Student: What is the target, and where does the binder sit?

Tutor: The target is an excinuclease from Kurthia zopfii, possibly just one domain of it. The binder, a nanobody, is modelled against a site where a strand and nearby loops meet the start of a helix. All structures and binding outcomes here are computed; none is measured.

Student: The target sequence is: MNKRFKITKLDEQQNPTLTLEQCKEYFGTMPDFTYEDAFISKNKEGVTMTIKGDFFMWQIQDVSFPFRFFDGEIYVAVSHPIIMEKVQEIAGDLQAEFIEG

The starting nanobody is: QVQLVETGGGLVQAGGSLRLSCAASGSTSSIDLYGWFRQAPGKEREFVATILRINGKTYYADSVKGRFTISRDNGKNMVYLQMHSLKPEDTAIYYCAAGRLSSDRGLITDDYWGQGTQVTVSS

The two are predicted to dock like this:
Amino acid sequence: MNKRFKITKLDEQQNPTLTLEQCKEYFGTMPDFTYEDAFISKNKEGVTMTIKGDFFMWQIQDVSFPFRFFDGEIYVAVSHPIIMEKVQEIAGDLQAEFIEG
Amino acid sequence: QVQLVETGGGLVQAGGSLRLSCAASGSTSSIDLYGWFRQAPGKEREFVATILRINGKTYYADSVKGRFTISRDNGKNMVYLQMHSLKPEDTAIYYCAAGRLSSDRGLITDDYWGQGTQVTVSS
């Protein structure tokens, strides 16, 4: 099933502490990621919509999957166990937690 | 269409080894990944291992890391699961799966499944 996860690092007051700068630095060292400041999507009527945001695109062979930084946390849709393995790798490297939600 | 046939299951004592094979046939050029899943009686099917078709990168469930190895023979459309240090909790029907990557929808799917092969690990 397709589930949403977030990668988060909370302080003692339960505030997210990851910053975009830290994420750009981390993902910038990884050859299987590229940063994009927009995501292009099409609705069922073929209308193109551009969603601005901070997207770290995981490259897997010839396709890519978004990890979105928003408000101190990283969000990803998990449709398959290998995406979950990547989530666990990132969380471990950042000394962060991963939570369904 | 793609057909997957597993072989190599059987009865083995704890601590033993077994190698499963999966023969893929049909339109295999459309496949992006192969994997193994298992299902024990009364439990949900669980992920075991995946290998990507083109670059060969592998992924494993935590419960099998260091004990199981997935591999492929590109020329023969064969996928293998080498199992070592088997435990009674590895007892299950093992299924080969083949799937696709779709970035449009952010999906990785397992589109084709074999009929399964039984692995029984006795204590």

Numbering runs sequentially along each chain, without an antibody scheme. What touches what?

Tutor: CDR2 meets the target's Ile60, Gln61 and Ile82, and framework Phe47 rests on its Pro81. CDR3 spans the target's strand at Val63 and Phe65 and the stretch from Ser79 to Ile83.

Student: Trial 1 makes Y59L and S103D. Binder Tyr59 touches target Ile82, and Ser103 touches target Val63. With these replacements, would the binder hold on more firmly?

Tutor: No, far less firmly, by prediction. No reliable bound arrangement emerges. Losing an aromatic ring or putting charge beside a valine could each be responsible. The starting design remains the baseline, the best so far.

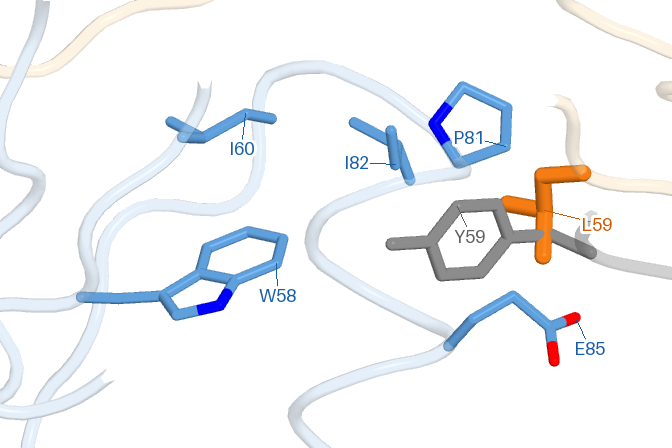
Y59L near target Trp58 and Ile82, with the old side chain gray, the new one orange and target residues blue. Dashes in these pictures mark polar contacts in a single prediction; the description keeps to bonds found in a majority of the models.

Student: Trial 2 is G106Q in CDR3, where Gly106 makes a backbone hydrogen bond with target Ser79. What does that do to affinity?

Tutor: It raises predicted affinity, and G106Q enters the baseline. Gln106 trades that bond for packing against target Phe39, Phe65 and Pro66. Its side chain probably covers surface that glycine cannot reach.

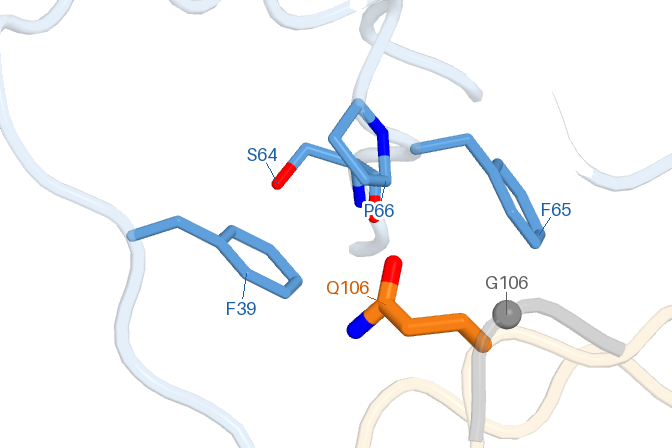
G106Q beside target Phe39, Phe65 and Pro66.

Student: Suppose S103A and L107R are present, as in trial 3. Ser103 touches target Val63, while Leu107 grazes target Asn2, Phe65 and Ser79. Is this a poorer binder?

Tutor: No, a better one is predicted, and both carry forward. Ala103 keeps the Val63 contact and Arg107 rests against Ser79, although binder Lys65 loses a salt bridge to target Glu85. Alanine may suit the nonpolar valine, but neither replacement is tested alone here.

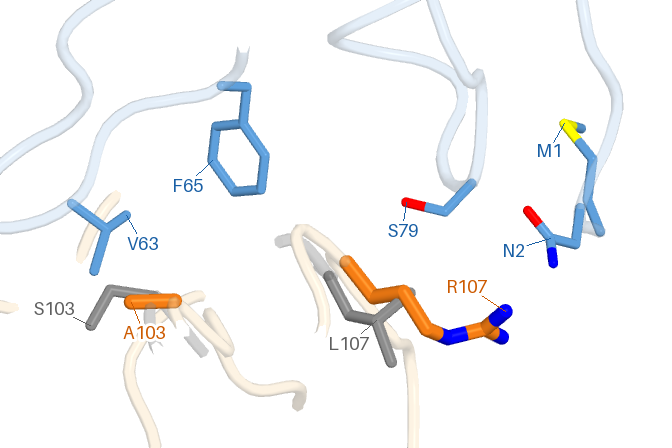
S103A and L107R with target Asn2, Val63, Phe65 and Ser79.

Student: Trial 4 combines T50W, Y59L and D110Y. Thr50 touches target Ile82, Tyr59 touches target Trp58 and Ile82, and Asp110 hydrogen-bonds to target His80. What happens to binding?

Tutor: It is predicted to deteriorate sharply, with no dependable placement. Tryptophan may crowd the helix, and Y59L is again a suspect, but their effects cannot be separated from that of D110Y.

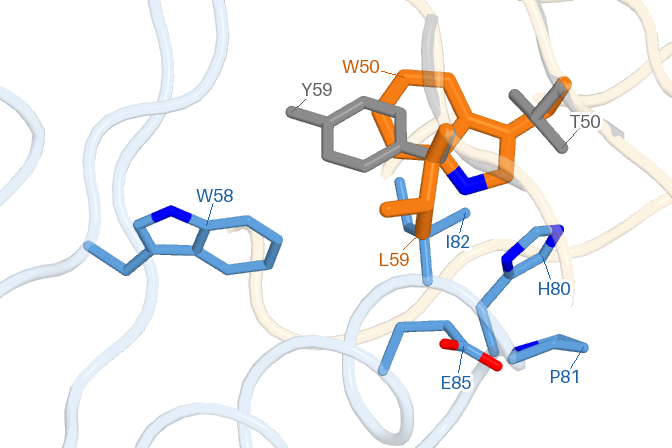
T50W and Y59L overlaid on the baseline pose, near target Trp58, His80 and Ile82.

Student: Trial 5 makes L101N and A103P. Leu101 lies against target Ile60, Gln61 and Val63, and Ala103 against that same valine. These would impair recognition. True?

Tutor: True, predicted recognition is severely impaired, and the complex becomes uncertain. Asparagine brings a polar amide to a largely hydrophobic patch, while proline restricts the backbone. Either might unsettle CDR3.

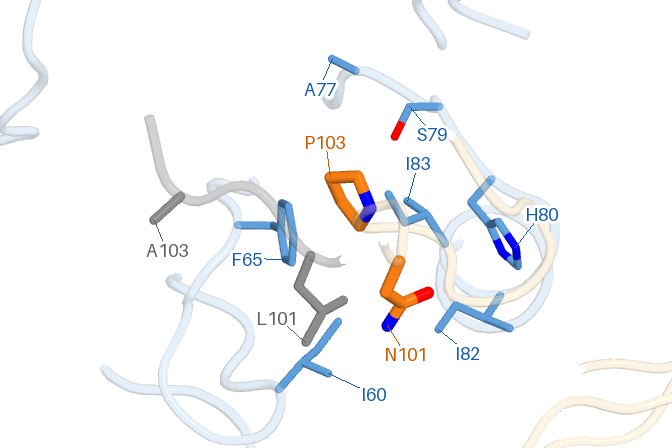
L101N and A103P overlaid on the baseline pose, near target Ile60 and Phe65.

Student: Trial 6 is N55L with D110E. Asn55 touches target Gln61 and shares a backbone hydrogen bond with it; Asp110 bonds to target His80. Would this version hold on more firmly?

Tutor: No, its modelled hold is much weaker. Leu55 still touches Gln61 but loses the bond, while Glu110 both bonds to and leans on His80. Framework Phe37 and Phe47 lose contact with target Pro81 and Glu85, respectively, suggesting that the nanobody shifts.

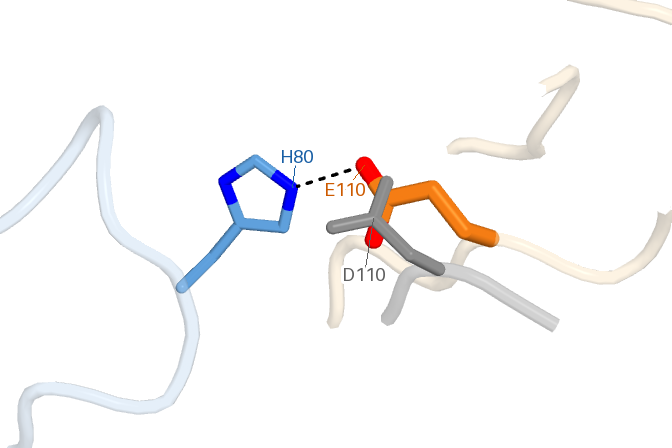
D110E beside target His80.

Student: Trial 7 brings L101I, A103G and D110I. The old residues meet the target at Ile60, Gln61 and Val63 for Leu101, Val63 for Ala103, and His80 for Asp110. What does this do to affinity?

Tutor: Computed affinity rises, and all three join the baseline. Ile101 packs against Ile60 and Val63, Gly103 only skims the target, and Ile110 exchanges the His80 hydrogen bond for packing. Elsewhere, binder Thr50 reaches His80, Arg53 gains a backbone hydrogen bond with Gln61, and Lys65 regains its salt bridge, while Phe47 and Leu52 lose some packing. The interface seems to resettle, with no single replacement earning the credit.

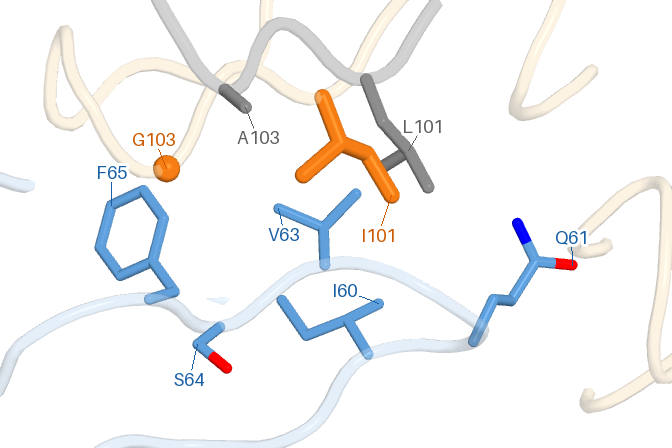
L101I and A103G with target Ile60, Gln61 and Val63.

Student: Suppose D104S is present, as in trial 8. Asp104 engages target Lys42 through packing, a salt bridge and a hydrogen bond between backbones. Does the binder become poorer?

Tutor: No, it is predicted to be about as good, and the baseline keeps Asp104. Ser104 retains just the backbone bond, which suggests that the salt bridge adds little.

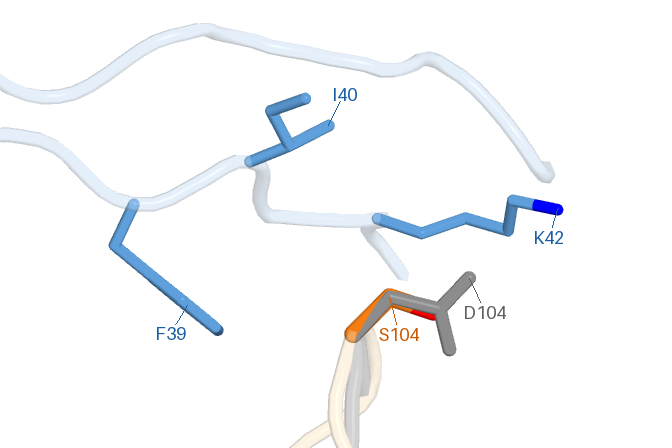
D104S near target Phe39, Ile40 and Lys42.

Student: Trial 9 carries D32L and L33R in CDR1, plus D104Y. Asp32 has a backbone hydrogen bond with target Gln61, Leu33 brushes target His80 and Ile82, and Asp104 holds target Lys42. What happens to binding?

Tutor: It is expected to deteriorate greatly. No trustworthy complex remains to explain why, though arginine near Ile82 or a bulky ring near Lys42 might fit poorly.

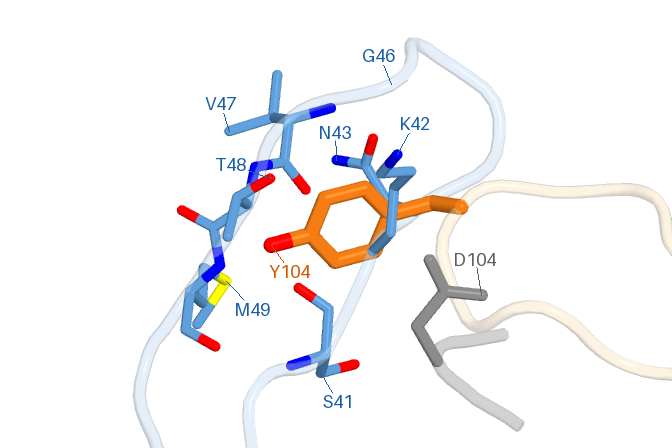
D104Y overlaid on the baseline pose, near target Ser41, Lys42 and Asn43.

Student: Trial 10 restores starting residues through I101L, G103S and I110D. Ile101 touches target Ile60 and Val63, Gly103 skims the strand, and Ile110 touches target His80. Recognition would suffer. True?

Tutor: True, in the prediction, so the baseline stands. Leu101 contacts target Gln61 and Val63, Ser103 contacts Val63, and Asp110 bonds to His80 again. Some packing returns elsewhere, but binder Arg53 and Asp104 lose their backbone bonds. The baseline trio probably seats the loops better.

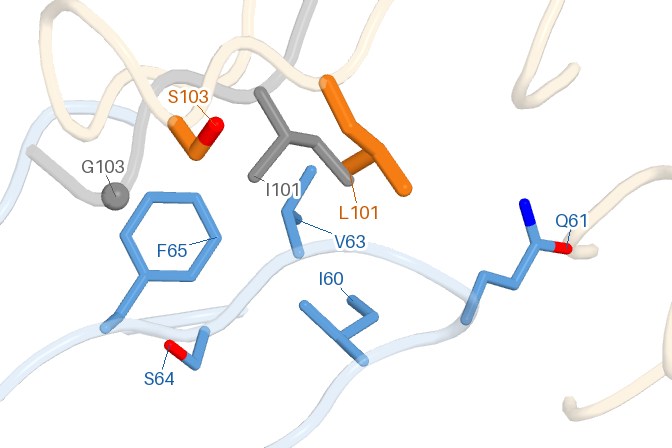
I101L and G103S with target Ile60, Gln61 and Val63.

Student: Trial 11 is Q106L, where Gln106 lies on target Phe39 and Pro66. Would leucine hold on more firmly?

Tutor: No, less firmly, as modelled. Leu106 touches the same pair, so local contacts do not explain it. Farther away, binder Arg53 and Asn55 lose backbone bonds with target Gln61, which may outweigh the packing gained by Leu33 and Phe47.

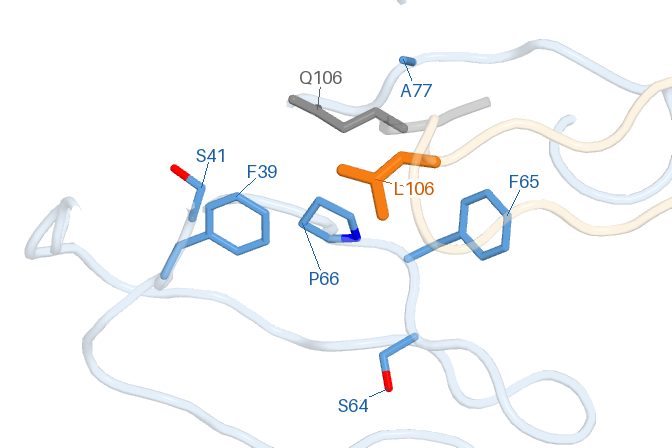
Q106L beside target Phe39, Phe65 and Pro66.

Student: Trial 12 combines N55G, I101L and D104S. Asn55 bonds with target Gln61, Ile101 covers target Ile60 and Val63, and Asp104 pairs with target Lys42. What does this do to affinity?

Tutor: It greatly reduces predicted affinity. Gly55 and Ser104 make no lasting contact, although Leu101 keeps both partners and adds target Phe65. Binder Arg53 loses its bond with Gln61, and Ile54 its packing there. Since D104S alone is tolerated, a loosened CDR2 is a plausible cause.

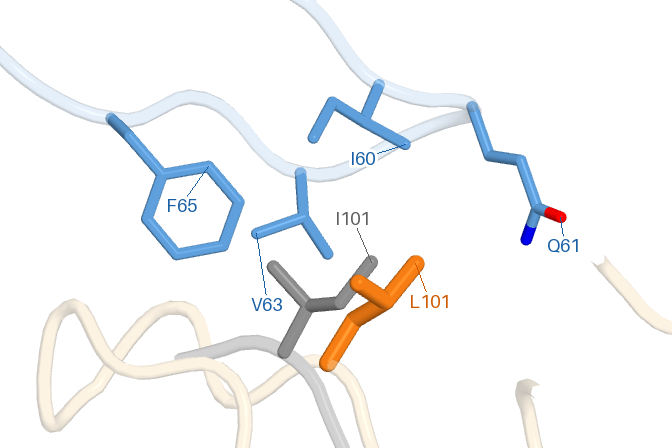
I101L with target Ile60, Val63 and Phe65.

Student: Suppose S102G is present, as in trial 13. Ser102 only brushes target Phe65. Is this a poorer binder?

Tutor: Yes, a much poorer one by prediction. Gly102 has no persistent contact, binder Ile101 leaves target Ile60, and Asp104 loses its backbone bond and packing with target Lys42. Serine may support the shape of CDR3, which flexible glycine could relax.

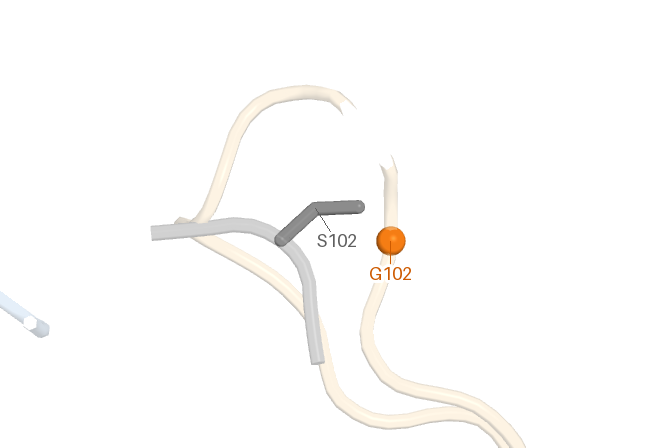
S102G, with no target residue near enough to draw.

Student: Trial 14 changes Tyr59, which rests on target Ile82. What happens to binding with Y59G alone?

Tutor: Predicted binding deteriorates drastically, and the nanobody has no convincing position. Glycine removes the whole side chain, so the ring's cover over Ile82 probably matters.

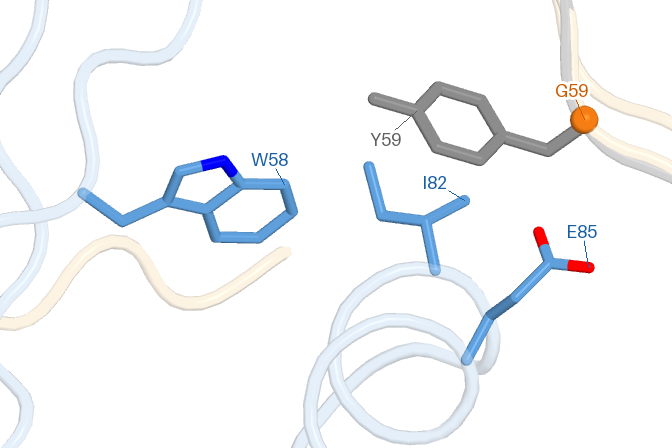
Y59G overlaid on the baseline pose, near target Trp58, Ile82 and Glu85.

Student: Trial 15 is R107L. In this baseline, Arg107 makes only glancing contact with target Asn2, Phe65 and Ser79. Replacing it would impair recognition. True?

Tutor: Not true; predicted recognition improves, and Leu107 returns to the baseline. It packs against Asn2, perhaps fitting this edge better than a long, charged side chain. That hints that S103A drives the gain in trial 3, though the surrounding loop now differs.

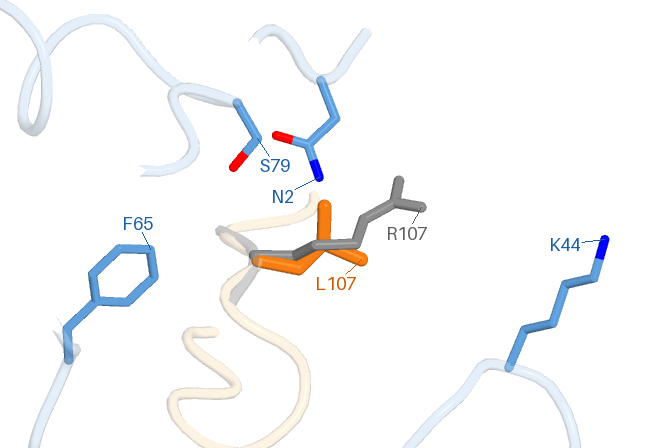
R107L near target Asn2, Lys44, Phe65 and Ser79.

Student: Trial 16 is Y59K, again at the tyrosine on target Ile82. Would the binder hold on more firmly?

Tutor: No, the expected hold is far weaker, with no reliable arrangement. Lysine is long but flexible and charged, and probably cannot stand in for a flat ring against isoleucine.

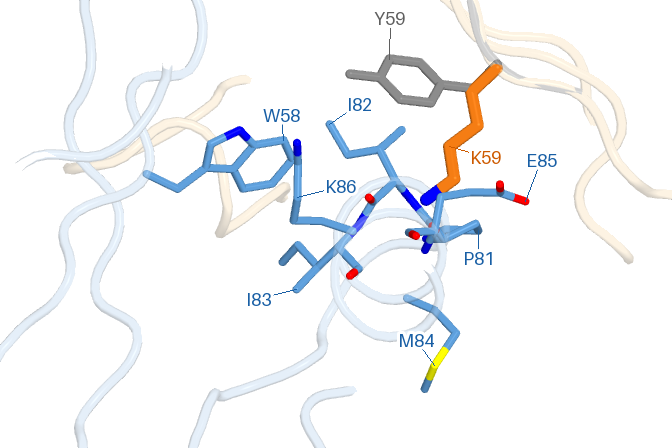
Y59K overlaid on the baseline pose, near target Trp58, Ile82 and Glu85.

Student: Trial 17 makes T50V, L52Q and R53Y. Thr50 touches target His80 and Ile82, Leu52 touches target Gln61, and Arg53 has a backbone bond with that glutamine. What does this do to affinity?

Tutor: Computed affinity falls steeply, and the binding geometry is unresolved. Changing these together may disturb how CDR2 bridges Gln61 and the helix, but no one replacement can be blamed.

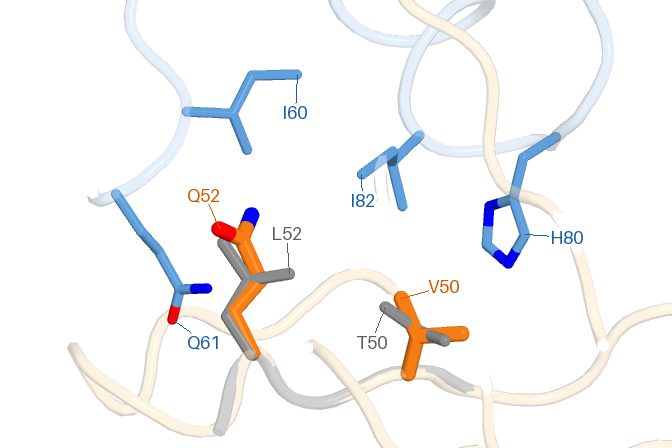
T50V and L52Q overlaid on the baseline pose, near target Gln61, His80 and Ile82.

Student: Suppose I108W is present, as in trial 18. Ile108 nestles among target His80, Ile82 and Ile83, with a backbone bond to target Ser79. Does the binder become poorer?

Tutor: Yes, far poorer in the prediction, which yields no credible complex. Tryptophan is probably too large for the space that isoleucine fills.

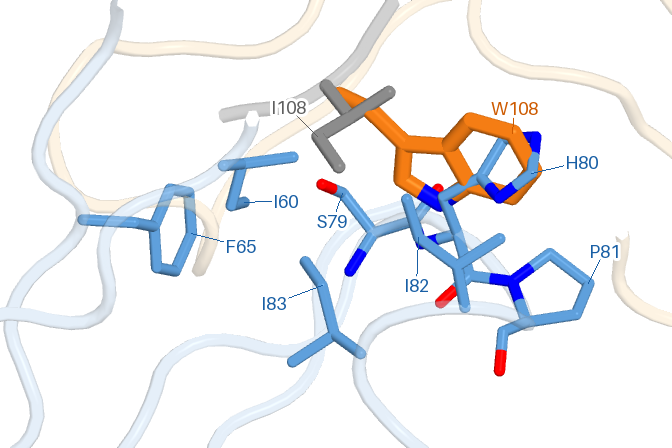
I108W overlaid on the baseline pose, near target Ser79, His80, Ile82 and Ile83.

Student: Which design is best overall?

Tutor: The one from trial 15, predicted to bind far better than the start. It carries L101I, S103G, G106Q and D110I, all in CDR3.

Its sequence is: QVQLVETGGGLVQAGGSLRLSCAASGSTSSIDLYGWFRQAPGKEREFVATILRINGKTYYADSVKGRFTISRDNGKNMVYLQMHSLKPEDTAIYYCAAGRISGDRQLITIDYWGQGTQVTVSS

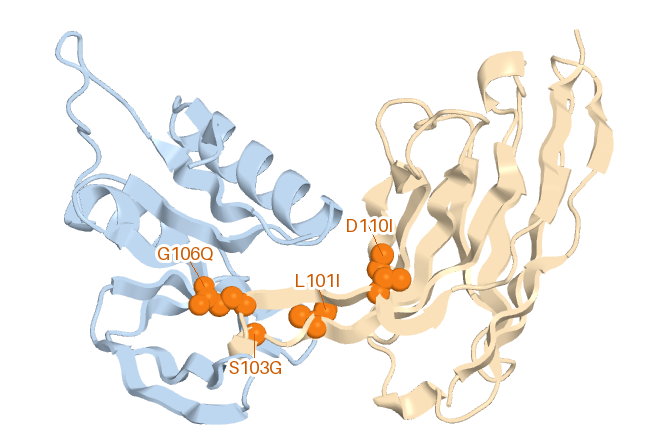
The final complex, with the target pale blue, the binder pale orange and side chains that differ from the start as orange spheres.

Student: So what does this target want from a binder?

Tutor: The predictions favor closely fitting, mostly nonpolar cover over target His80 to Ile83: an aromatic Tyr59 and an aliphatic Ile108, supported by Phe47, Thr50 and Ile110. They favor Ile101 on target Ile60 and Val63, though its advantage appears only together with Gly103 and Ile110. Glutamine at binder position 106, against target Phe39 and Pro66, outperforms glycine and leucine, and leucine is preferred to arginine at 107 in the final loop.

The favored design also keeps backbone hydrogen bonds between target Gln61 and binder Asp32, Arg53, Ile54 and Asn55. Binder position 104 can bond to the backbone of target Lys42 as either aspartate or serine. The predictions argue against removing the ring at binder position 59, putting tryptophan at 108, loosening CDR2 around Gln61, or placing glycine at 102, where serine seems to matter despite hardly meeting the target.